# Editing a minibinder against a bacterial profilin

The surface this binder covers on its target, a profilin from Streptomycetaceae, runs from a proline-containing loop, along the exposed edge of a beta sheet, to the start of a helix. It offers a mix of charged side chains, nonpolar patches and backbone groups available for hydrogen bonding.

Target sequence: MSWEPSCEGIVQSTPGVDAVFLADLSGSLYGTSDAAHWHPSPQETKEIVQTVRDPEATPRLAVQGENYALTARQDDTVIGKKDDKAIVAVATNKIVIVARVDENAAPQALRKLQTYAAENAS

Starting minibinder, 77 residues: SLSDVRVKVGEYWMAILEPKLIKDGEGKPIARIKVLLEDEKTGETRILYIYTPPSVAEKPLREIAEIAAENKLPYIQ

This is the structural model for those sequences.
Amino acid sequence: MSWEPSCEGIVQSTPGVDAVFLADLSGSLYGTSDAAHWHPSPQETKEIVQTVRDPEATPRLAVQGENYALTARQDDTVIGKKDDKAIVAVATNKIVIVARVDENAAPQALRKLQTYAAENAS
Amino acid sequence: SLSDVRVKVGEYWMAILEPKLIKDGEGKPIARIKVLLEDEKTGETRILYIYTPPSVAEKPLREIAEIAAENKLPYIQ
């Protein structure tokens, strides 16, 4: 089964979301809505997972070499900012979901990602 | 919980637990501020971390709590 339709579906259904990728907690990419512009390296993904799941880890939110400054975390959710864009990441026990969003759309995007994560936590 | 360090924000009691100076992955100094949120009606608690310029960690606790309230993540619950 391809994970690309899930990523694309979130982008299409959520105003202000530019791109979404899904990965496992080891950093292996399951899929992305934008292979050209939202394609993390395995190391970048591992660092995002560590940042989301471990408040004691050195925070690092980067995709394709572009860094987002961490601003908040709660449970297994983080938001970071870069210029007028935000990165929103949500982890479960199995996967991490990571979106690039317009800064003004971050709360709505977060809710969509949290809903998807909750549906896939079992 | 200590009432002299708590601030009420909307439906929550908010307490600043542990301001800490750290560095991010690029070596930039930042403050991680650990915040306890307690739902006033249910007593349910949650932890929020906010990340701010280091100067915010030097502010009075009420000011830190107000900044935290402006930056809290939305809940789906």
């Amino acid at each position: 089964m391809s994970w690309e339709p899930s990523c694309e579906g979130i982008v299409q259904s959520t105003p202000g979301v530019d791109a979404v990728f899904l990965a496992d907690l080891s950093g292996s990419l399951y899929g992305t809505s934008d292979a050209a512009h939202w394609h993390p390296s395995p190391q970048e993904t591992k660092e995002i997972v560590q940042t989301v799941r471990d408040p004691e880890a050195t925070p690092r939110l980067a995709v394709q070499g572009e860094n987002y400054a961490l601003t908040a975390r709660q449970d297994d959710t983080v938001i970071g900012k870069k210029d007028d864009k935000a990165i929103v990441a949500v982890a479960t026990n199995k996967i991490v979901i990571v979106a690039r969003v317009d800064e003004n759309a971050a709360p709505q995007a977060l809710r969509k990602l949290q809903t998807y994560a909750a549906e896939n936590a079992s | 919980s200590l009432s002299d360090v708590r601030v009420k924000v909307g439906e929550y009691w908010m307490a600043i637990l542990e301001p800490k100076l750290i560095k991010d992955g690029e070596g930039k100094p930042i403050a991680r501020i650990k915040v306890l949120l307690e739902d006033e009606k249910t007593g349910e608690t949650r932890i929020l971390y906010i990340y701010t310029p280091p100067s915010v960690a030097e502010k009075p606790l009420r000011e830190i709590a107000e900044i935290a309230a402006e930056n809290k993540l939305p809940y789906i619950q």

All structures and binding effects described here are computed, and would take experiments to confirm.

In the starting model, the binder's fourth strand pairs with the target's sheet, with Tyr49 and Tyr51 making backbone hydrogen bonds to target Arg73 and Thr71, respectively. Binder Lys20 and Arg32 form salt bridges with Glu56 in the target's loop, while binder Ile22, Gly25 and Glu26 engage the area around target Pro59, Arg60 and Asn67. In the binder's second helix, Pro74 rests against target Pro107, and Tyr75 against target Gln74.

Each variant is built on the best design so far, called the baseline, and compared with it.

## Tyr51→His

Tyr51→His is predicted to impair binding severely. The binder's tyrosine lies across target Leu70, Thr71, Ala72 and Arg73. Histidine keeps the backbone hydrogen bond to Thr71 but no longer covers Ala72 or Arg73. Strand pairing alone seems insufficient here, and the smaller, more polar ring probably gives up useful packing.

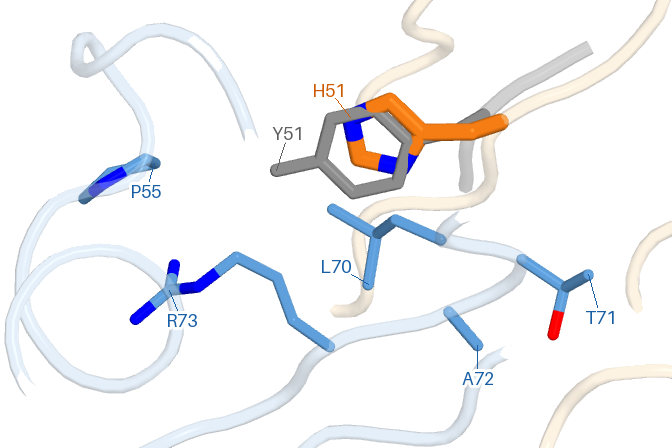
Tyr51→His, with the old side chain in gray, the new one in orange, and target Pro55, Leu70, Thr71, Ala72 and Arg73 in blue. Dashes in these pictures mark polar contacts in a single prediction; the description keeps to bonds found in a majority of the models.

## Lys23→Leu/Leu48→Lys

The Lys23→Leu/Leu48→Lys variant scores far below the baseline. Binder position 23 only grazes target Thr58 and Pro59 with either side chain. Binder Lys48 and Arg46 settle against target Gln74, which Leu48 merely brushed, while binder Glu26 loses its packing with target Asn67. These modest changes do not explain so large a drop.

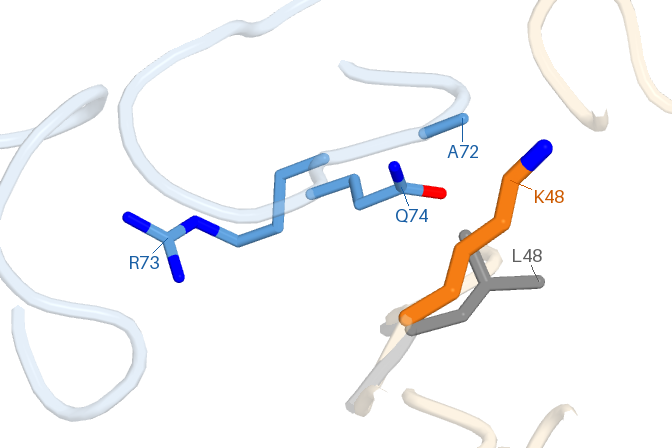
Leu48→Lys beside target Ala72, Arg73 and Gln74.

## Gly25→Tyr/Leu48→Tyr

Gly25→Tyr/Leu48→Tyr leaves predicted binding about the same, so the baseline stays. Binder Tyr25 trades glycine's backbone hydrogen bonds with target Pro59 and Arg60 for packing against Arg60 and Asn67. It also hydrogen-bonds to Asn67, which binder Glu26 lets go. Binder Tyr48 lies against target Ala72 and Gln74. The gains and losses may roughly cancel.

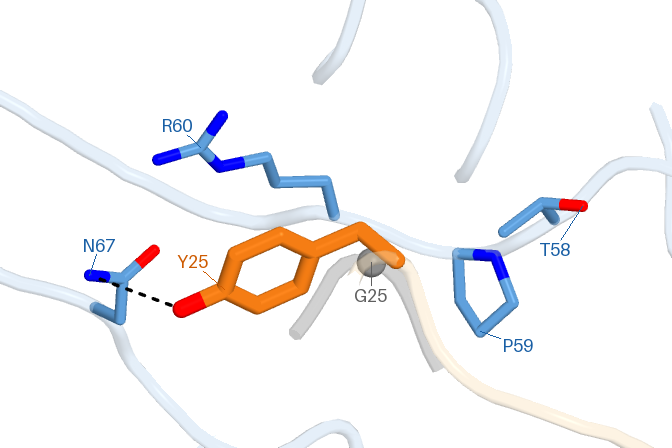
Gly25→Tyr with target Thr58, Pro59, Arg60 and Asn67.

## Ile76→Phe

Ile76→Phe is expected to enhance affinity. Isoleucine, near the end of the binder's second helix, has no lasting contact with the target. Phenylalanine reaches a patch between the target's sheet and helix, formed by Ala72, Arg73, Gln74, Thr77, Ile79 and Leu110. Its broad ring likely shields nonpolar surface that the shorter, branched side chain misses. This variant becomes the baseline.

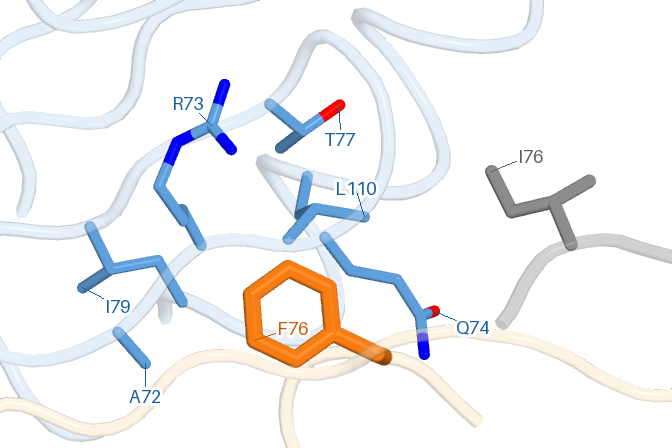
Ile76→Phe among target Ala72, Arg73, Gln74, Thr77, Ile79 and Leu110, with the old binder overlaid on the new pose.

## Asp24→Trp/Pro74→Ile

Together, Asp24→Trp/Pro74→Ile are predicted to diminish binding. Where aspartate skimmed the target's loop, binder Trp24 spreads over it from Glu56 to Pro59 and hydrogen-bonds to the backbone of target Pro55 and Ala57. Binder Ile74 loses proline's light touch on the target's helix.

The pose also shifts, breaking binder Lys20's salt bridge and the contacts of binder Ile22 and Gly25 with target Pro59. The new interactions apparently fail to repay those displaced, though either edit could be responsible.

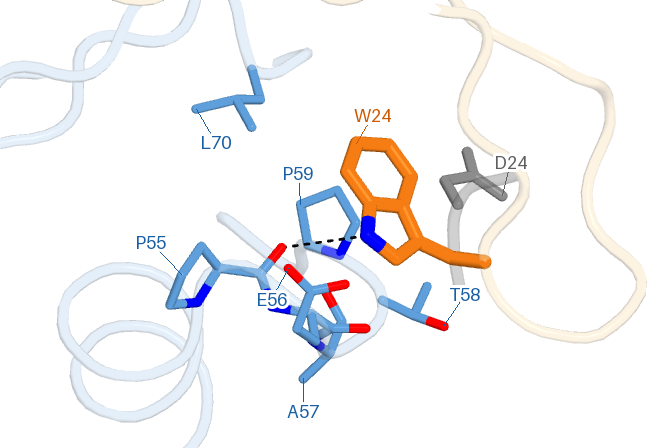
Asp24→Trp with target Pro55 through Pro59 and Leu70, the old binder superimposed on the new pose.

## Leu48→Lys

On its own, Leu48→Lys is expected to reduce affinity sharply. Leucine sits at the fringe of target Arg73 and Gln74, whereas lysine packs against Gln74 and hydrogen-bonds to it. Binder Lys72 meanwhile loses its packing with target Ala72. A positive charge near target Arg73 may cost more than the hydrogen bond returns, which could also account for the earlier variant containing this edit.

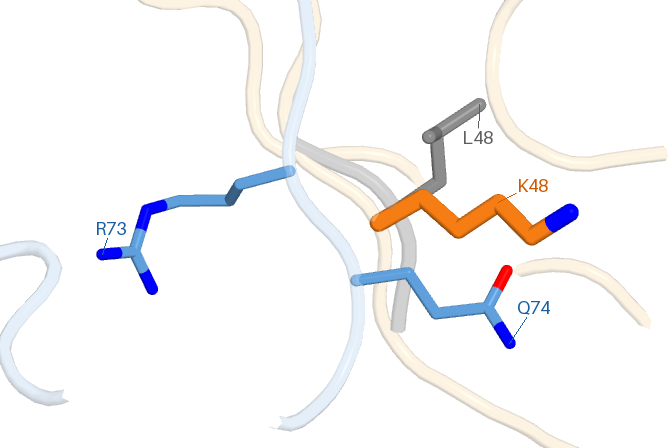
Leu48→Lys next to target Arg73 and Gln74.

## Asp24→Leu/Arg32→Trp

Asp24→Leu/Arg32→Trp scores far below the baseline. The binder cannot be placed reliably on the target, so its new contacts are unknown. In the baseline, binder Asp24 is peripheral, while Arg32 bonds to the backbone of target Pro55 and pairs with target Glu56. Losing that charge pair is a plausible cause, but the edits are not separated here.

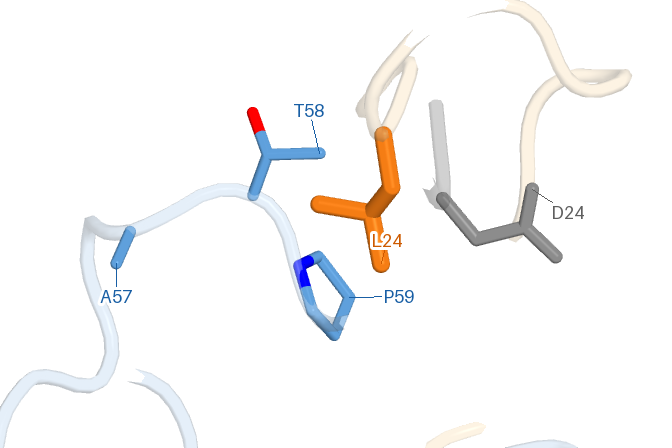
Asp24→Leu near target Ala57, Thr58 and Pro59, with the variant overlaid on the baseline's pose.

## Lys72→Val/Phe76→Ile

Lys72→Val/Phe76→Ile is predicted to impair binding. Neither new side chain holds on to the target: valine gives up lysine's packing with target Thr71 and Ala72, and isoleucine vacates the patch that phenylalanine filled. Binder Arg46 and Tyr75 also lose contacts with target Asp75 and Ala106, respectively, although binder Leu48 gains packing with target Gln74. Given the earlier result at position 76, the missing ring probably contributes.

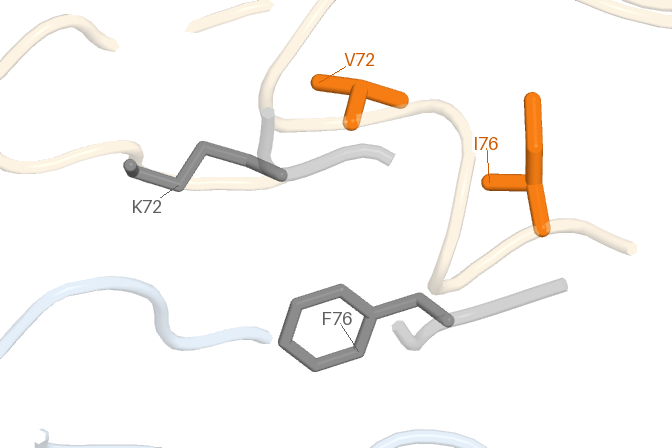
Phe76→Ile and Lys72→Val, with the old binder overlaid on the new pose and no target residue near enough to draw.

## Tyr75→Phe/Phe76→Val

With Tyr75→Phe/Phe76→Val, expected affinity is essentially unchanged, and the baseline is kept. Binder Val76 has no stable contact, but Phe75 takes over the very patch that Phe76 occupied, leaving tyrosine's former place by target Ala106 and Pro107. Binder Pro74 now meets target Ile79. This suggests that the patch can accept an aromatic ring from either position.

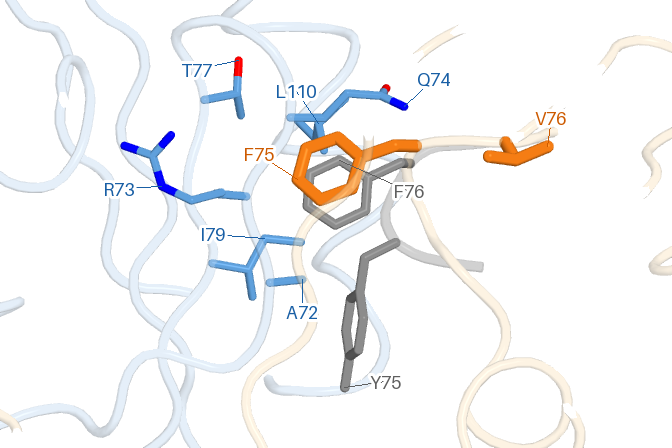
Tyr75→Phe and Phe76→Val with target Ala72, Arg73, Gln74, Thr77, Ile79 and Leu110, the old binder superimposed on the new pose.

## Arg32→Pro

Arg32→Pro is expected to reduce affinity. Proline in the binder's third strand only brushes target Pro55, and can supply neither arginine's hydrogen bond to that backbone nor its salt bridge with target Glu56.

Nearby contacts rearrange too. Binder Gly25 loses its backbone hydrogen bonds, and binder Ile22 moves from target Pro59 to Glu56. New contacts from binder Lys23 and Ile30 to the loop apparently do not compensate. Proline's poor fit in beta strands may add to the cost.

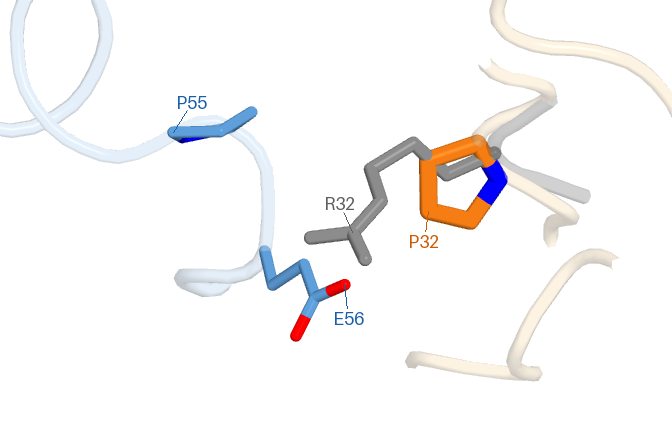
Arg32→Pro beside target Pro55 and Glu56.

## Leu48→Tyr

Taken alone, Leu48→Tyr scores below the baseline. The ring makes fuller contact with target Gln74 than leucine does, but binder Phe76 loses target Ile79, binder Lys72 loses target Ala72, and binder Arg46 loses its salt bridge with target Asp75. Extra bulk here may disturb how the binder's second helix sits.

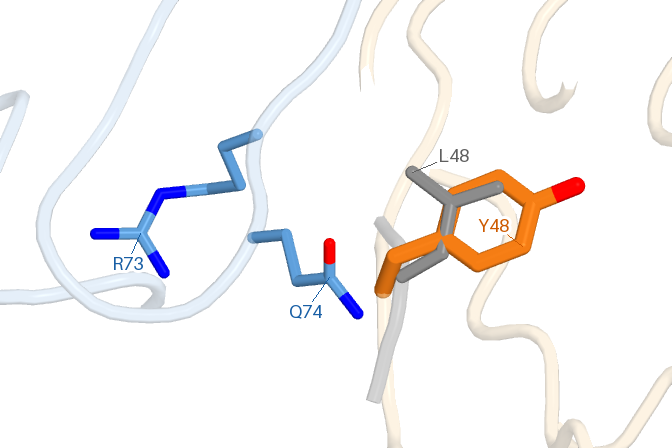
Leu48→Tyr with target Arg73 and Gln74.

## Arg32→Trp/Leu48→His

Arg32→Trp/Leu48→His is predicted to diminish binding greatly. Binder Trp32 retains a hydrogen bond to the backbone of target Pro55 but has no charge to pair with target Glu56. Binder His48 adds hydrogen bonds to target Gln74 and the Arg73 backbone, while binder Ile22, Glu26 and Lys72 all lose packing. The result is consistent with an important salt bridge at position 32, though histidine may share the blame.

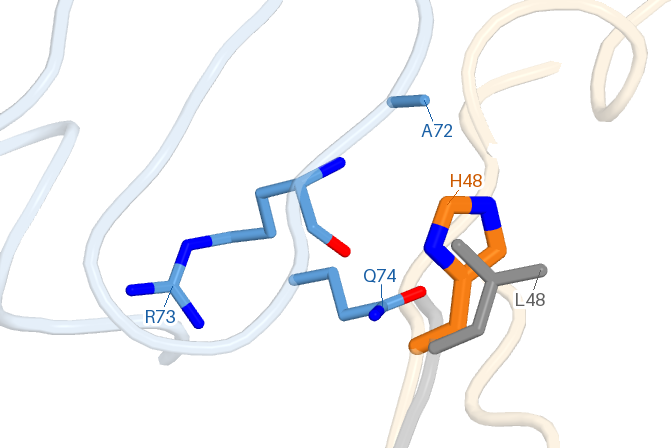
Leu48→His alongside target Ala72, Arg73 and Gln74.

## Ile30→Leu

Ile30→Leu scores about level with the baseline and is not carried forward. The binder's isoleucine only just reaches target Pro59, and leucine makes no persistent contact. Swapping similar nonpolar side chains at the margin of the interface seems to matter little.

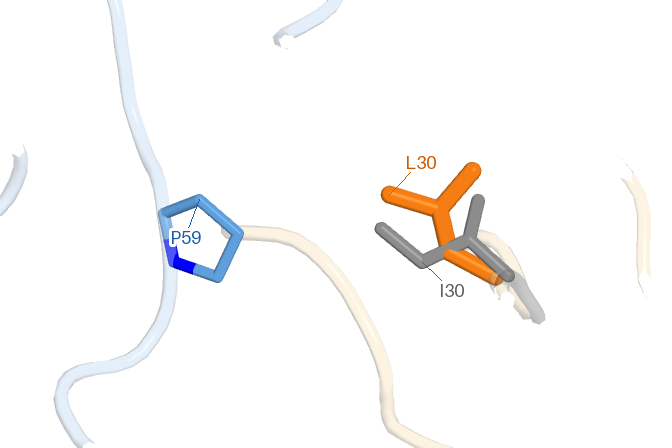
Ile30→Leu near target Pro59.

## Ser55→Glu/Lys72→Thr

Ser55→Glu/Lys72→Thr is predicted to improve binding. Position 55, in the binder's first helix, has no sustained target contact before or after. Binder Thr72 just skims target Ala72, where lysine packed against both Thr71 and Ala72. Binder Leu48 gains packing with target Gln74, and binder Arg46 loses its salt bridge with target Asp75.

The contacts offer no clear explanation. Both edits make the binder's net charge more negative, which might suit a site bearing several arginines. Both enter the baseline.

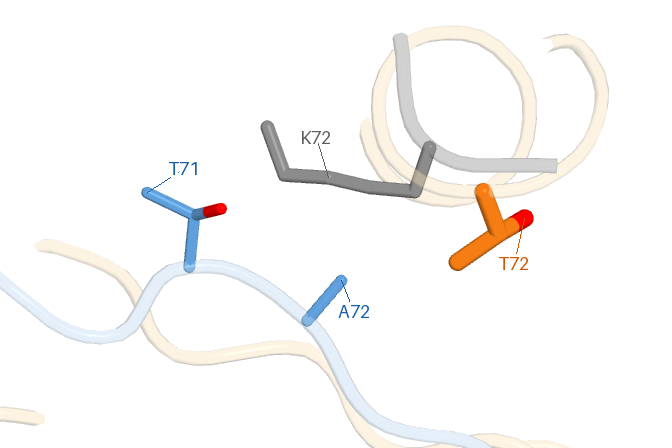
Lys72→Thr beside target Thr71 and Ala72.

## Gly25→Ala/Tyr51→Met

Gly25→Ala/Tyr51→Met is expected to reduce affinity by a wide margin. Binder Ala25 touches target Arg60 but lacks glycine's backbone hydrogen bonds. Binder Met51 preserves strand pairing, yet loses tyrosine's packing with target Ala72 and the hydrogen bond it makes to target Arg73 in this baseline. Binder Glu26, Arg46 and Phe76 shed contacts as well. As with histidine at position 51, poorer coverage of the strand is a likely factor, but the loop edit may also matter.

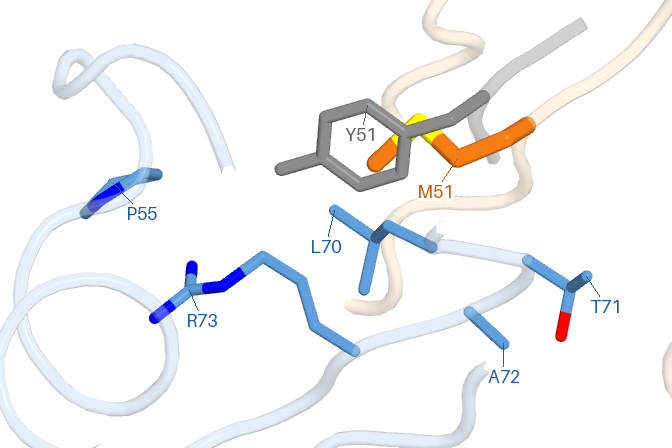
Tyr51→Met with target Pro55, Leu70, Thr71, Ala72 and Arg73.

## Arg46→Ala/Leu48→Val

Arg46→Ala/Leu48→Val is predicted to boost binding, and becomes the baseline. Binder Ala46 gives up arginine's hydrogen bond to target Gln74, while Val48 maintains leucine's packing there, so added contacts do not explain the gain. Valine is well suited to beta strands, and removing arginine may ease repulsion near target Arg73, but neither edit is tested alone.

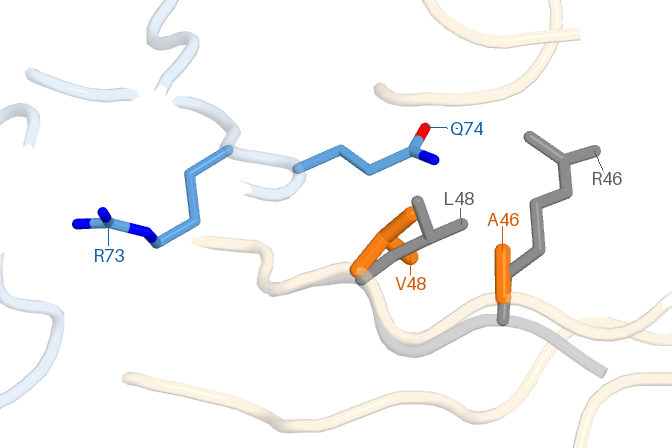
Leu48→Val and Arg46→Ala next to target Arg73 and Gln74.

## The resulting design

The best design overall carries Arg46→Ala/Leu48→Val/Ser55→Glu/Lys72→Thr/Ile76→Phe. It scores far above the starting binder, and its interface is modelled with confidence.

Final sequence: SLSDVRVKVGEYWMAILEPKLIKDGEGKPIARIKVLLEDEKTGETAIVYIYTPPEVAEKPLREIAEIAAENTLPYFQ

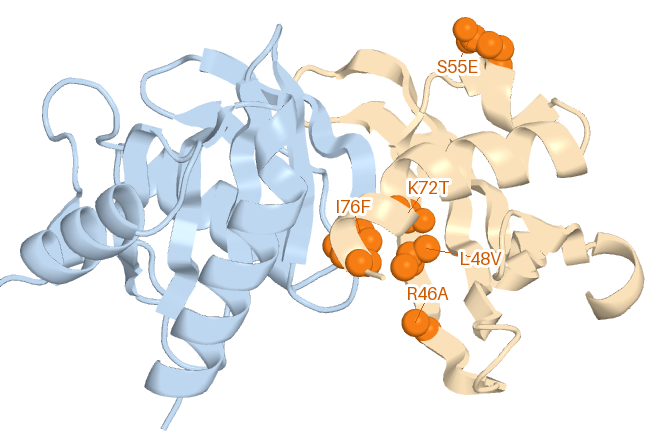
The whole final complex, with the target in pale blue, the binder in pale orange and side chains that differ from the start as orange spheres.

## What this profilin wants from a binder

Along the target's sheet edge, the predictions favor a paired strand bearing aromatic side chains, here binder Tyr49 and Tyr51. They also favor a phenylalanine in the patch around target Ile79 and Leu110. Placing it at binder position 76 is the only gain traced to a single edit, and position 75 appears able to stand in.

At the target's loop, the favored designs keep binder Lys20 and Arg32 paired with target Glu56, and binder Ile22 and Gly25 against target Pro59. Every variant replacing binder Arg32 or Tyr51 scores below its baseline, so both look worth preserving.

Binder position 48 appears to prefer a compact nonpolar residue such as valine or leucine, and the predictions argue against lysine or, less strongly, a bulky ring. Uncharged residues at binder positions 46 and 72 and glutamate at 55 are favored too, though only as parts of paired edits. Finally, the predictions discourage adding contacts at the rim when doing so unsettles the existing hold on the loop, the strand or the nonpolar patch.